The target was the epoxyqueuosine reductase QueH from Eubacteriales, or possibly one domain of it. Its site spanned several strands and the helices and loops beside them.

Target sequence: MKEKCDTYVRFCTNELQPNRSTAYLNVKLADRKPSILLHACCGPCSTTCVERLAFDYNVTVFYYNPNIMDQEEYLLRKDNLIKFLDAFNNEYRDMTHVNYIEGDYKVEDFIKVTKSLCDEPEGGKRCDVCFELRLAETGRKANELGMDYFATAMAVSPHKDYASILKIGQSIGDAKNVKFLDMDFKKKNGFGRSVELSKKYGLYRQKFCGCEYARAMMKNHE

The starting binder was a 65-residue helical miniprotein: NMTPEEKFLQELLALKAEGKINNDFMLNVLYDMESGLSAEQREAKLKFYYEQYKRLKKRKEEAEQ

Modelled complex:
């Protein structure tokens, strides 16, 4: 365990020189798929997006959801996302591979930006701030990794129109020096497709966005 | 002696030759090694690829059980 960690740290300290083979160099820039960091809130939300992107982009799914304050729910959604990605990657192993990274689980990031908005209705200002927090971190991470694009699986949701998502995403992309992908995942029944794919892959489909404010509303309607 | 990066690339090439890594994954690694990333981006990208390699290795070991 410790030796593997030490190896990882040394690997990350830039002790590497590329092995340059002419066989590798026959791969042309025109053959490379552009890279994209796709924010995902859950397995179901990512299914349509991954299906539409994975054959034309080098997709990395970014699980960053500090709004999910209940650690058990956080891990449940994370495990379901990984379950989907593992099944997808096995099914299409001859055609593509979708990578996975997890963002820092810092619930304080969510609390800091939403503490004055606790009385806002679901889908209101608090949810807008939550959306922007997660998308801004996706843009920052995409720039850190030298990705060509970033996007969000939250765009499949019927609750926020595409024009608003695109405007916010492009503003973040300009600030973070990375391009927000102009692709409307809602088109061609994107939400309905996510339901179908969730059934195909046996995914947990949650009934709330994952924050404690949304959970409190569900308890009040029992 | 081989650098850690050269060793990592040789391990990936072996996995590719065994059909365990698809062309798209290998193409992305090779492209980024040739790209003009900043020093900070390159360090982050190598860490990223090492984590992806660990996931692939773990999945292979599980599939063989």
């Amino acid at each position: 365990m410790k030796e593997k960690c030490d190896t990882y740290v040394r690997f990350c300290t830039n002790e590497l020189q590329p092995n340059r083979s002419t066989a590798y160099l026959n791969v042309k820039l025109a053959d490379r798929k552009p890279s994209i960091l796709l924010h995902a809130c859950c397995g179901p939300c990512s299914t349509t997006c991954v299906e539409r992107l994975a054959f034309d982009y080098n997709v990395t799914v970014f699980y960053y959801n500090p709004n999910i304050m209940d650690q058990e729910e956080y891990l449940l959604r994370k495990d379901n996302l990984i379950k989907f990605l593992d099944a997808f990657n096995n099914e299409y192993r001859d055609m593509t591979h979708v990578n996975y990274i997890e963002g820092d689980y810092k619930v304080e990031d969510f609390i800091k930006v939403t503490k004055s908005l606790c009385d806002e209705p679901e889908g209101g200002k608090r949810c807008d701030v939550c959306f922007e927090l997660r998308l801004a971190e996706t843009g920052r991470k995409a720039n850190e990794l030298g990705m060509d694009y970033f996007a969000t699986a939250m765009a499949v949701s019927p609750h926020k129109d595409y024009a608003s998502i695109l405007k916010i995403g492009q503003s973040i992309g300009d600030a973070k020096n990375v391009k927000f992908l102009d692709m409307d995942f809602k088109k061609k029944n994107g939400f309905g497709r996510s339901v179908e794919l969730s059934k195909k892959y046996g995914l947990y489909r949650q009934k709330f966005c994952g924050c404690e404010y949304a959970r409190a509303m569900m308890k009040n309607h029992e | 002696n081989m650098t850690p990066e050269e060793k990592f690339l040789q391990e990936l090439l072996a996995l590719k030759a065994e059909g365990k890594i698809n062309n798209d994954f290998m193409l992305n690694v090779l492209y980024d090694m040739e790209s003009g990333l900043s020093a900070e981006q390159r360090e982050a990208k190598l860490k990223f690829y090492y984590e992806q390699y660990k996931r692939l290795k773990k999945r292979k070991e599980e599939a063989e059980q």

The structures and binding effects described here, however plausible, were computed rather than measured. Each variant was built on the best design so far, called the baseline.

In the computational screen, L46D was predicted to weaken binding. Binder L46, in helix 3, had no steady target contact, and the variant could not be placed reliably on the target. A charge here may have disturbed the binder's own packing. Leucine was retained.

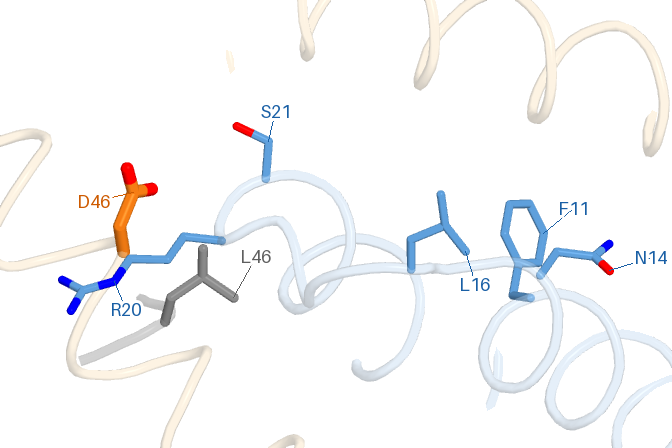
L46D near target F11, L16 and R20, with the old side chain gray, the new one orange and target residues blue, as in the other close-ups. Only one of the repeated predictions is pictured each time, with dashes for its possible hydrogen bonds; only those that persist from model to model count as bonds in the text.

When N22S was introduced, predicted affinity rose. The binder's loop asparagine had only grazed target R93, M95, T96 and H97, whereas serine made no lasting contact and the binder shifted position. The shorter side chain may have let it settle more comfortably. This variant became the baseline.

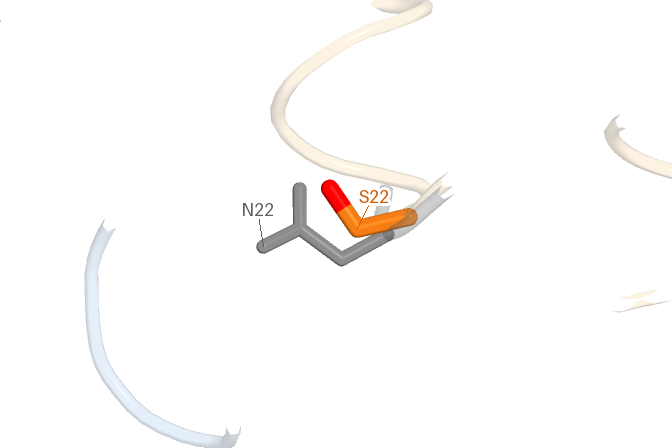
N22S, with the old binder laid onto the new pose and no target residue close enough to draw.

As for E5Y, L30A and D32P together, modelled binding became much worse, and no dependable pose emerged. Binder E5 had formed a salt bridge with target K4, and D32 another with target R32, while L30 had no steady partner. Removing both charges and putting proline in helix 2 were plausible causes, but their effects could not be separated. None was kept.

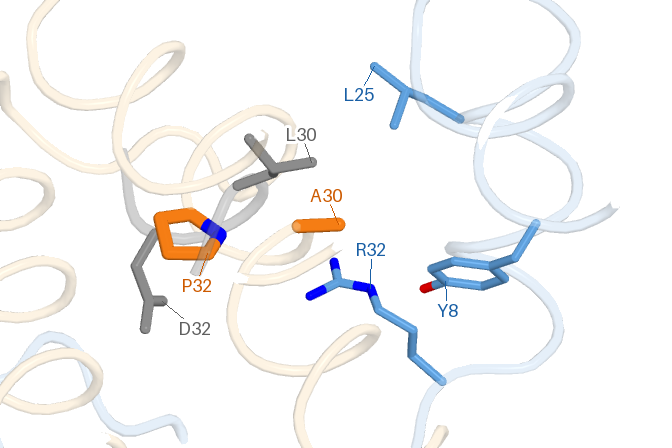
L30A and D32P, with target Y8, L25 and R32.

Following Q52N, the complex showed severely impaired predicted binding. Binder Q52, in helix 3, had rested against target N99 and hydrogen-bonded to the backbone of Y100. Asparagine offers the same amide on a shorter arm, which perhaps reached poorly in this baseline, although the modelled arrangement was too uncertain to tell. Glutamine stayed.

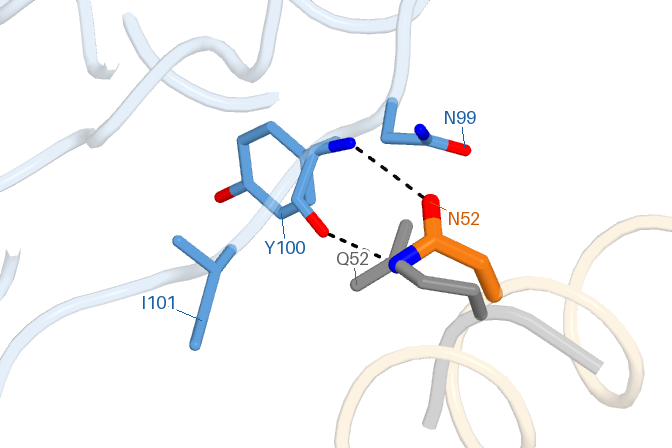
Q52N, with target N99, Y100 and I101.

The model suggested that F48M left affinity higher than before. The phenylalanine in binder helix 3 had packed against target T60, N99, I101 and L145; methionine held only I101 and L145. However, the pose moved, bringing binder D24 into a hydrogen bond with the backbone of target T96, and binder F25 against target H97. A flexible hydrophobic chain apparently allowed a better overall fit than the rigid ring. M48 joined the baseline.

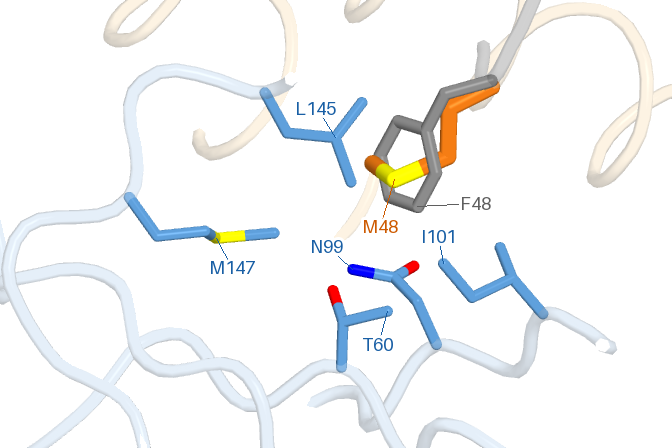
F48M, with target T60, N99, I101, L145 and M147.

For R55Y, the computed effect on binding was roughly neutral. Binder R55, in helix 3, had formed a salt bridge with target D86 and lain against Y100. Tyrosine instead hydrogen-bonded to D86, suggesting that a neutral donor could stand in for the charge. The baseline kept arginine.

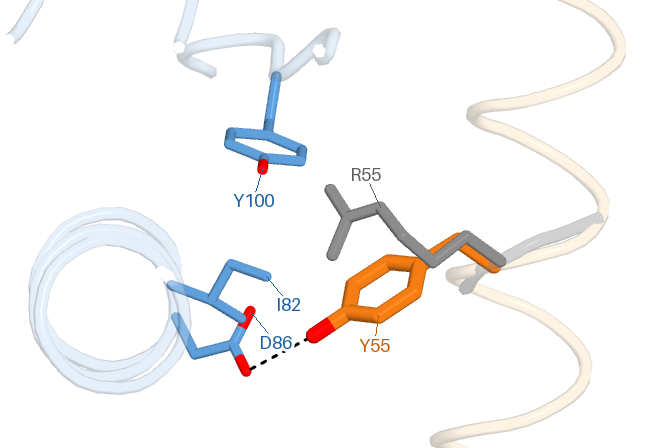
R55Y, with target I82, D86 and Y100.

In the screen, L9F was predicted to leave binding about unchanged. Neither side chain at this helix 1 position touched the target consistently. As the pose shifted, binder M26 met target F11, but binder D24 lost its hydrogen bond to T96, changes that may have cancelled. The mutation was not adopted.

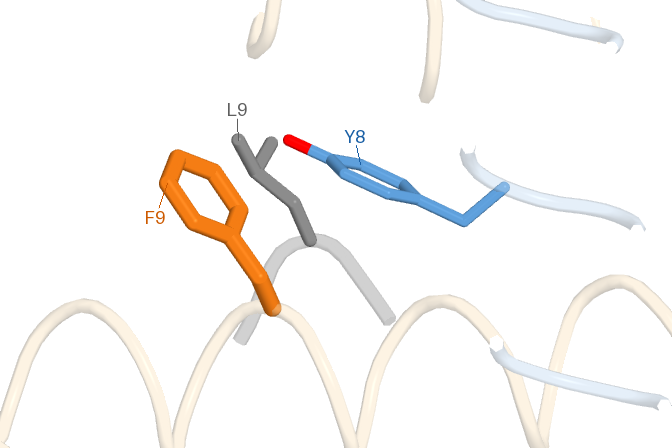
L9F, with target Y8.

When Q41S, A44S and K45F were put into helix 3, predicted affinity fell sharply, leaving no credible pose. Binder Q41 and K45 had hydrogen-bonded to the backbone of target N143 and L145, respectively, and A44 had sat against E144. Serine is much shorter than glutamine, and phenylalanine has no side-chain donor, so both bonds were probably lost. No single mutation could be blamed, and all were discarded.

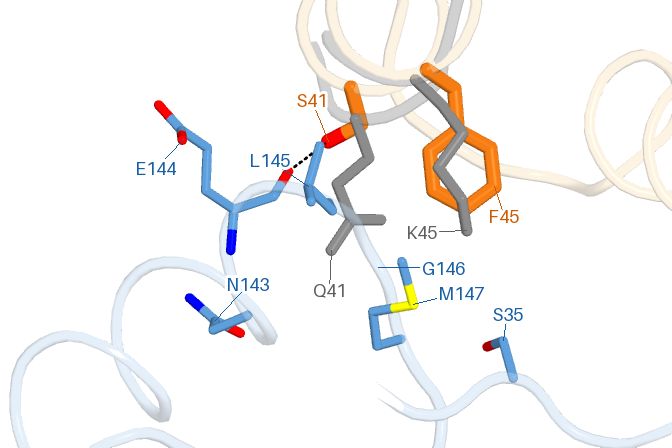
K45F and Q41S, with target S35 and N143 through M147.

With D32T, L37V and M48G combined, modelled binding also got far worse, and the binder's placement became uncertain. Binder D32 had brushed target R32 and N58, loop residue L37 had rested on G146, and M48 had covered I101 and L145. Glycine removes that hydrophobic cover and tends to destabilize helices, making it a likely, though unproven, contributor. The baseline stood.

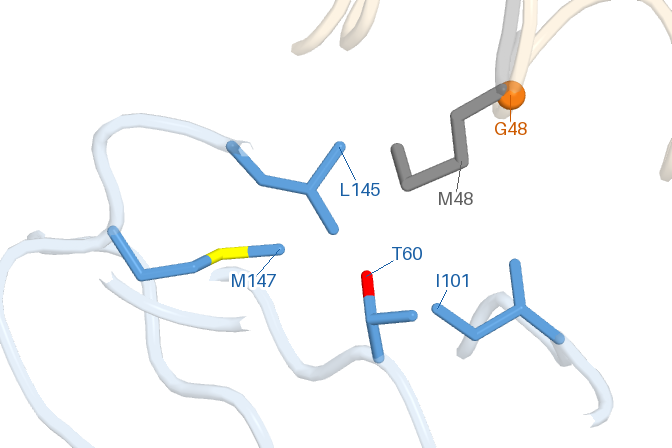
M48G, with the variant laid onto the earlier design's pose beside target T60, I101, L145 and M147.

Following A44V, the complex showed impaired predicted binding. Alanine had touched target E144, and valine reached L145 as well, but binder Y31 lost its packing against target V27 and D31. Extra bulk in helix 3 seemingly came at the expense of helix 2 contacts, so alanine remained.

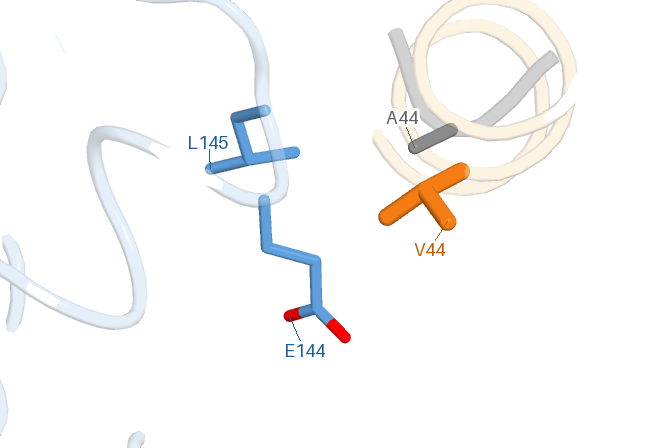
A44V, with target E144 and L145.

The model suggested that D24K, S35A and Q52N together left affinity much higher than before. In helix 2, binder K24 gave up aspartate's hydrogen bond to target T96 but lay along D94, M95 and T96. Loop position 35 still just grazed target R32. The pose shifted, binder Y49 reached target N99, and N52 preserved the bond to the Y100 backbone while losing its packing on that residue. Q52N had fared badly alone on an earlier baseline, so its effect evidently depended on context. All three were carried forward, with the credit unresolved.

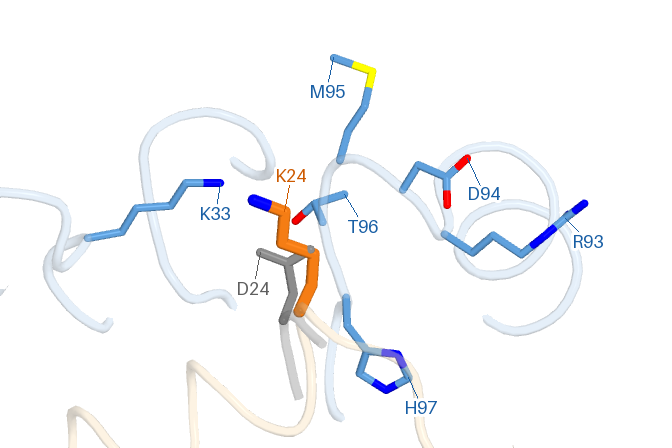
D24K, with target K33 and R93 through H97.

For A35E, the computed effect was strongly unfavorable. Glutamate did not even maintain alanine's light touch on target R32. The binder moved, and its M48 replaced its K45 against target M147. These contacts did not readily explain so large a loss, though the loop may have accommodated a long, charged side chain poorly. A35 was retained.

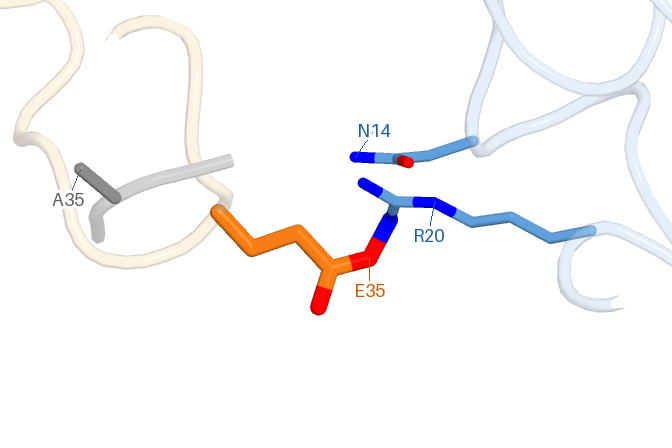
A35E, with the old binder laid onto the new pose near target N14 and R20.

In the screen, A44K was predicted to weaken binding. Where alanine had lightly touched target E144 and L145, lysine formed a salt bridge with E144, but binder M48 lost contact with L145. As with valine, a larger residue seemed to gain locally while disturbing packing elsewhere. The mutation was dropped.

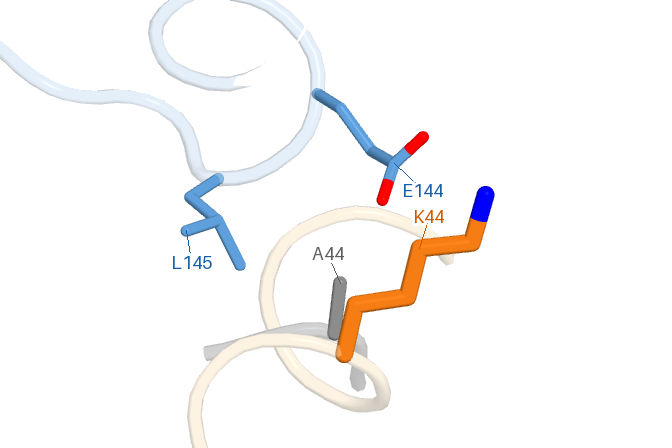
A44K, with target E144 and L145.

When N28E, A35S and N52Q were introduced, predicted affinity fell steeply. In helix 2, binder N28 had hydrogen-bonded to target N58; glutamate bonded to N99 instead. S35 had no steady contact, and Q52 kept the Y100 backbone bond. Meanwhile, binder Y49 lost target N58 and N99, and binder L56 lost H97. Disruption around N58 was a plausible cause, but the two accompanying reversions prevented a firm assignment. None was adopted.

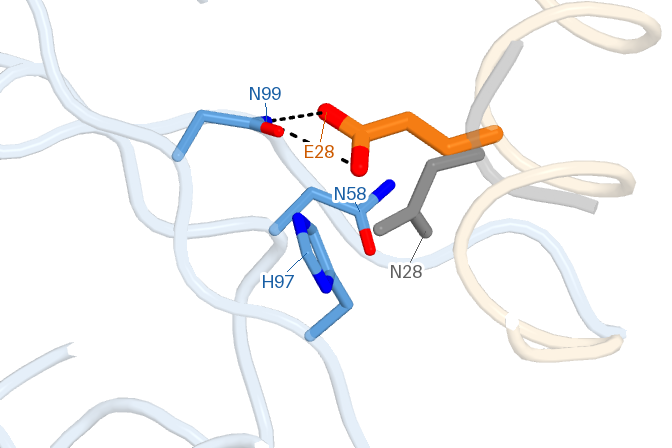
N28E, with target N58, H97 and N99.

As for K24Q, modelled binding got worse. Glutamine still packed against target M95 and T96 but no longer reached D94. Lysine's length, and perhaps its positive charge near that aspartate, appeared useful, although no salt bridge was seen. K24 stayed.

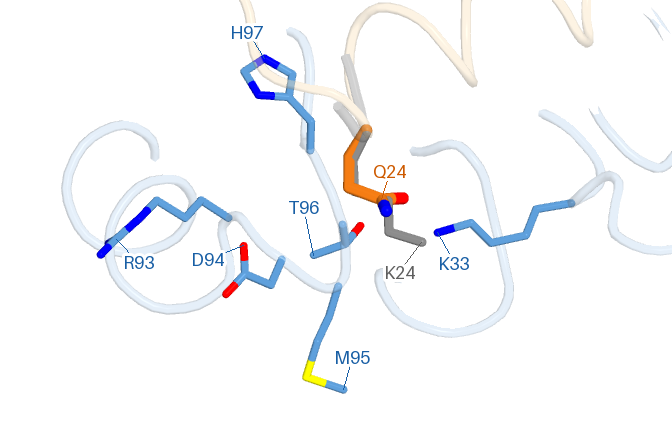
K24Q, with target K33 and R93 through H97.

Following K24N, the complex likewise showed impaired predicted binding. Asparagine hydrogen-bonded to the backbone of target R93 and touched T96, but lost D94 and M95. New contacts from binder Q10 to target L16 and binder E34 to target L29 evidently did not compensate. This shorter, neutral residue was also set aside.

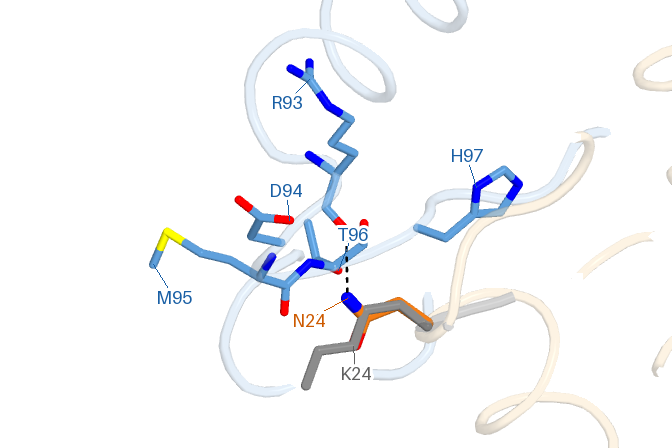
K24N, with target R93 through H97.

The best design overall carried N22S, D24K, S35A, F48M and Q52N. It was predicted to bind far better than the starting binder, with a confidently modelled interface.

Final sequence: NMTPEEKFLQELLALKAEGKISNKFMLNVLYDMEAGLSAEQREAKLKMYYENYKRLKKRKEEAEQ

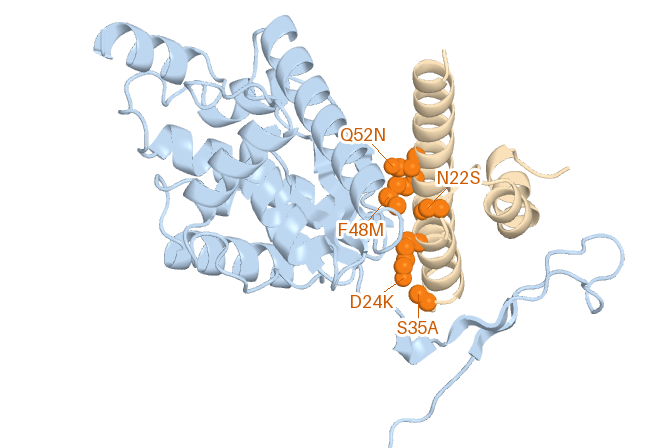
The final complex, with the target pale blue, the binder pale orange and side chains that differ from the start as orange spheres.

For this target, the predictions favored a flexible hydrophobic residue at binder position 48, over target T60, I101 and L145, and a long, positive one at 24, along target D94 to T96. Small residues suited binder positions 22, 35 and 44. Position 55 accepted either arginine or tyrosine as a donor to target D86, while the preferred amide at 52, facing the Y100 backbone, depended on the surrounding design.

The favored interface also retained binder Q41 and K45 as donors to the target backbone at N143 and L145, N28 and Y49 bonding to target N58, D32 pairing with target R32, and Y31 packing on target V27 and L29. These were changed only in groups or not at all, so their individual importance remained uncertain. The predictions argued against aspartate at binder position 46, glutamate at 35, neutral amides at 24 and added bulk at 44, even when that bulk brought a new salt bridge.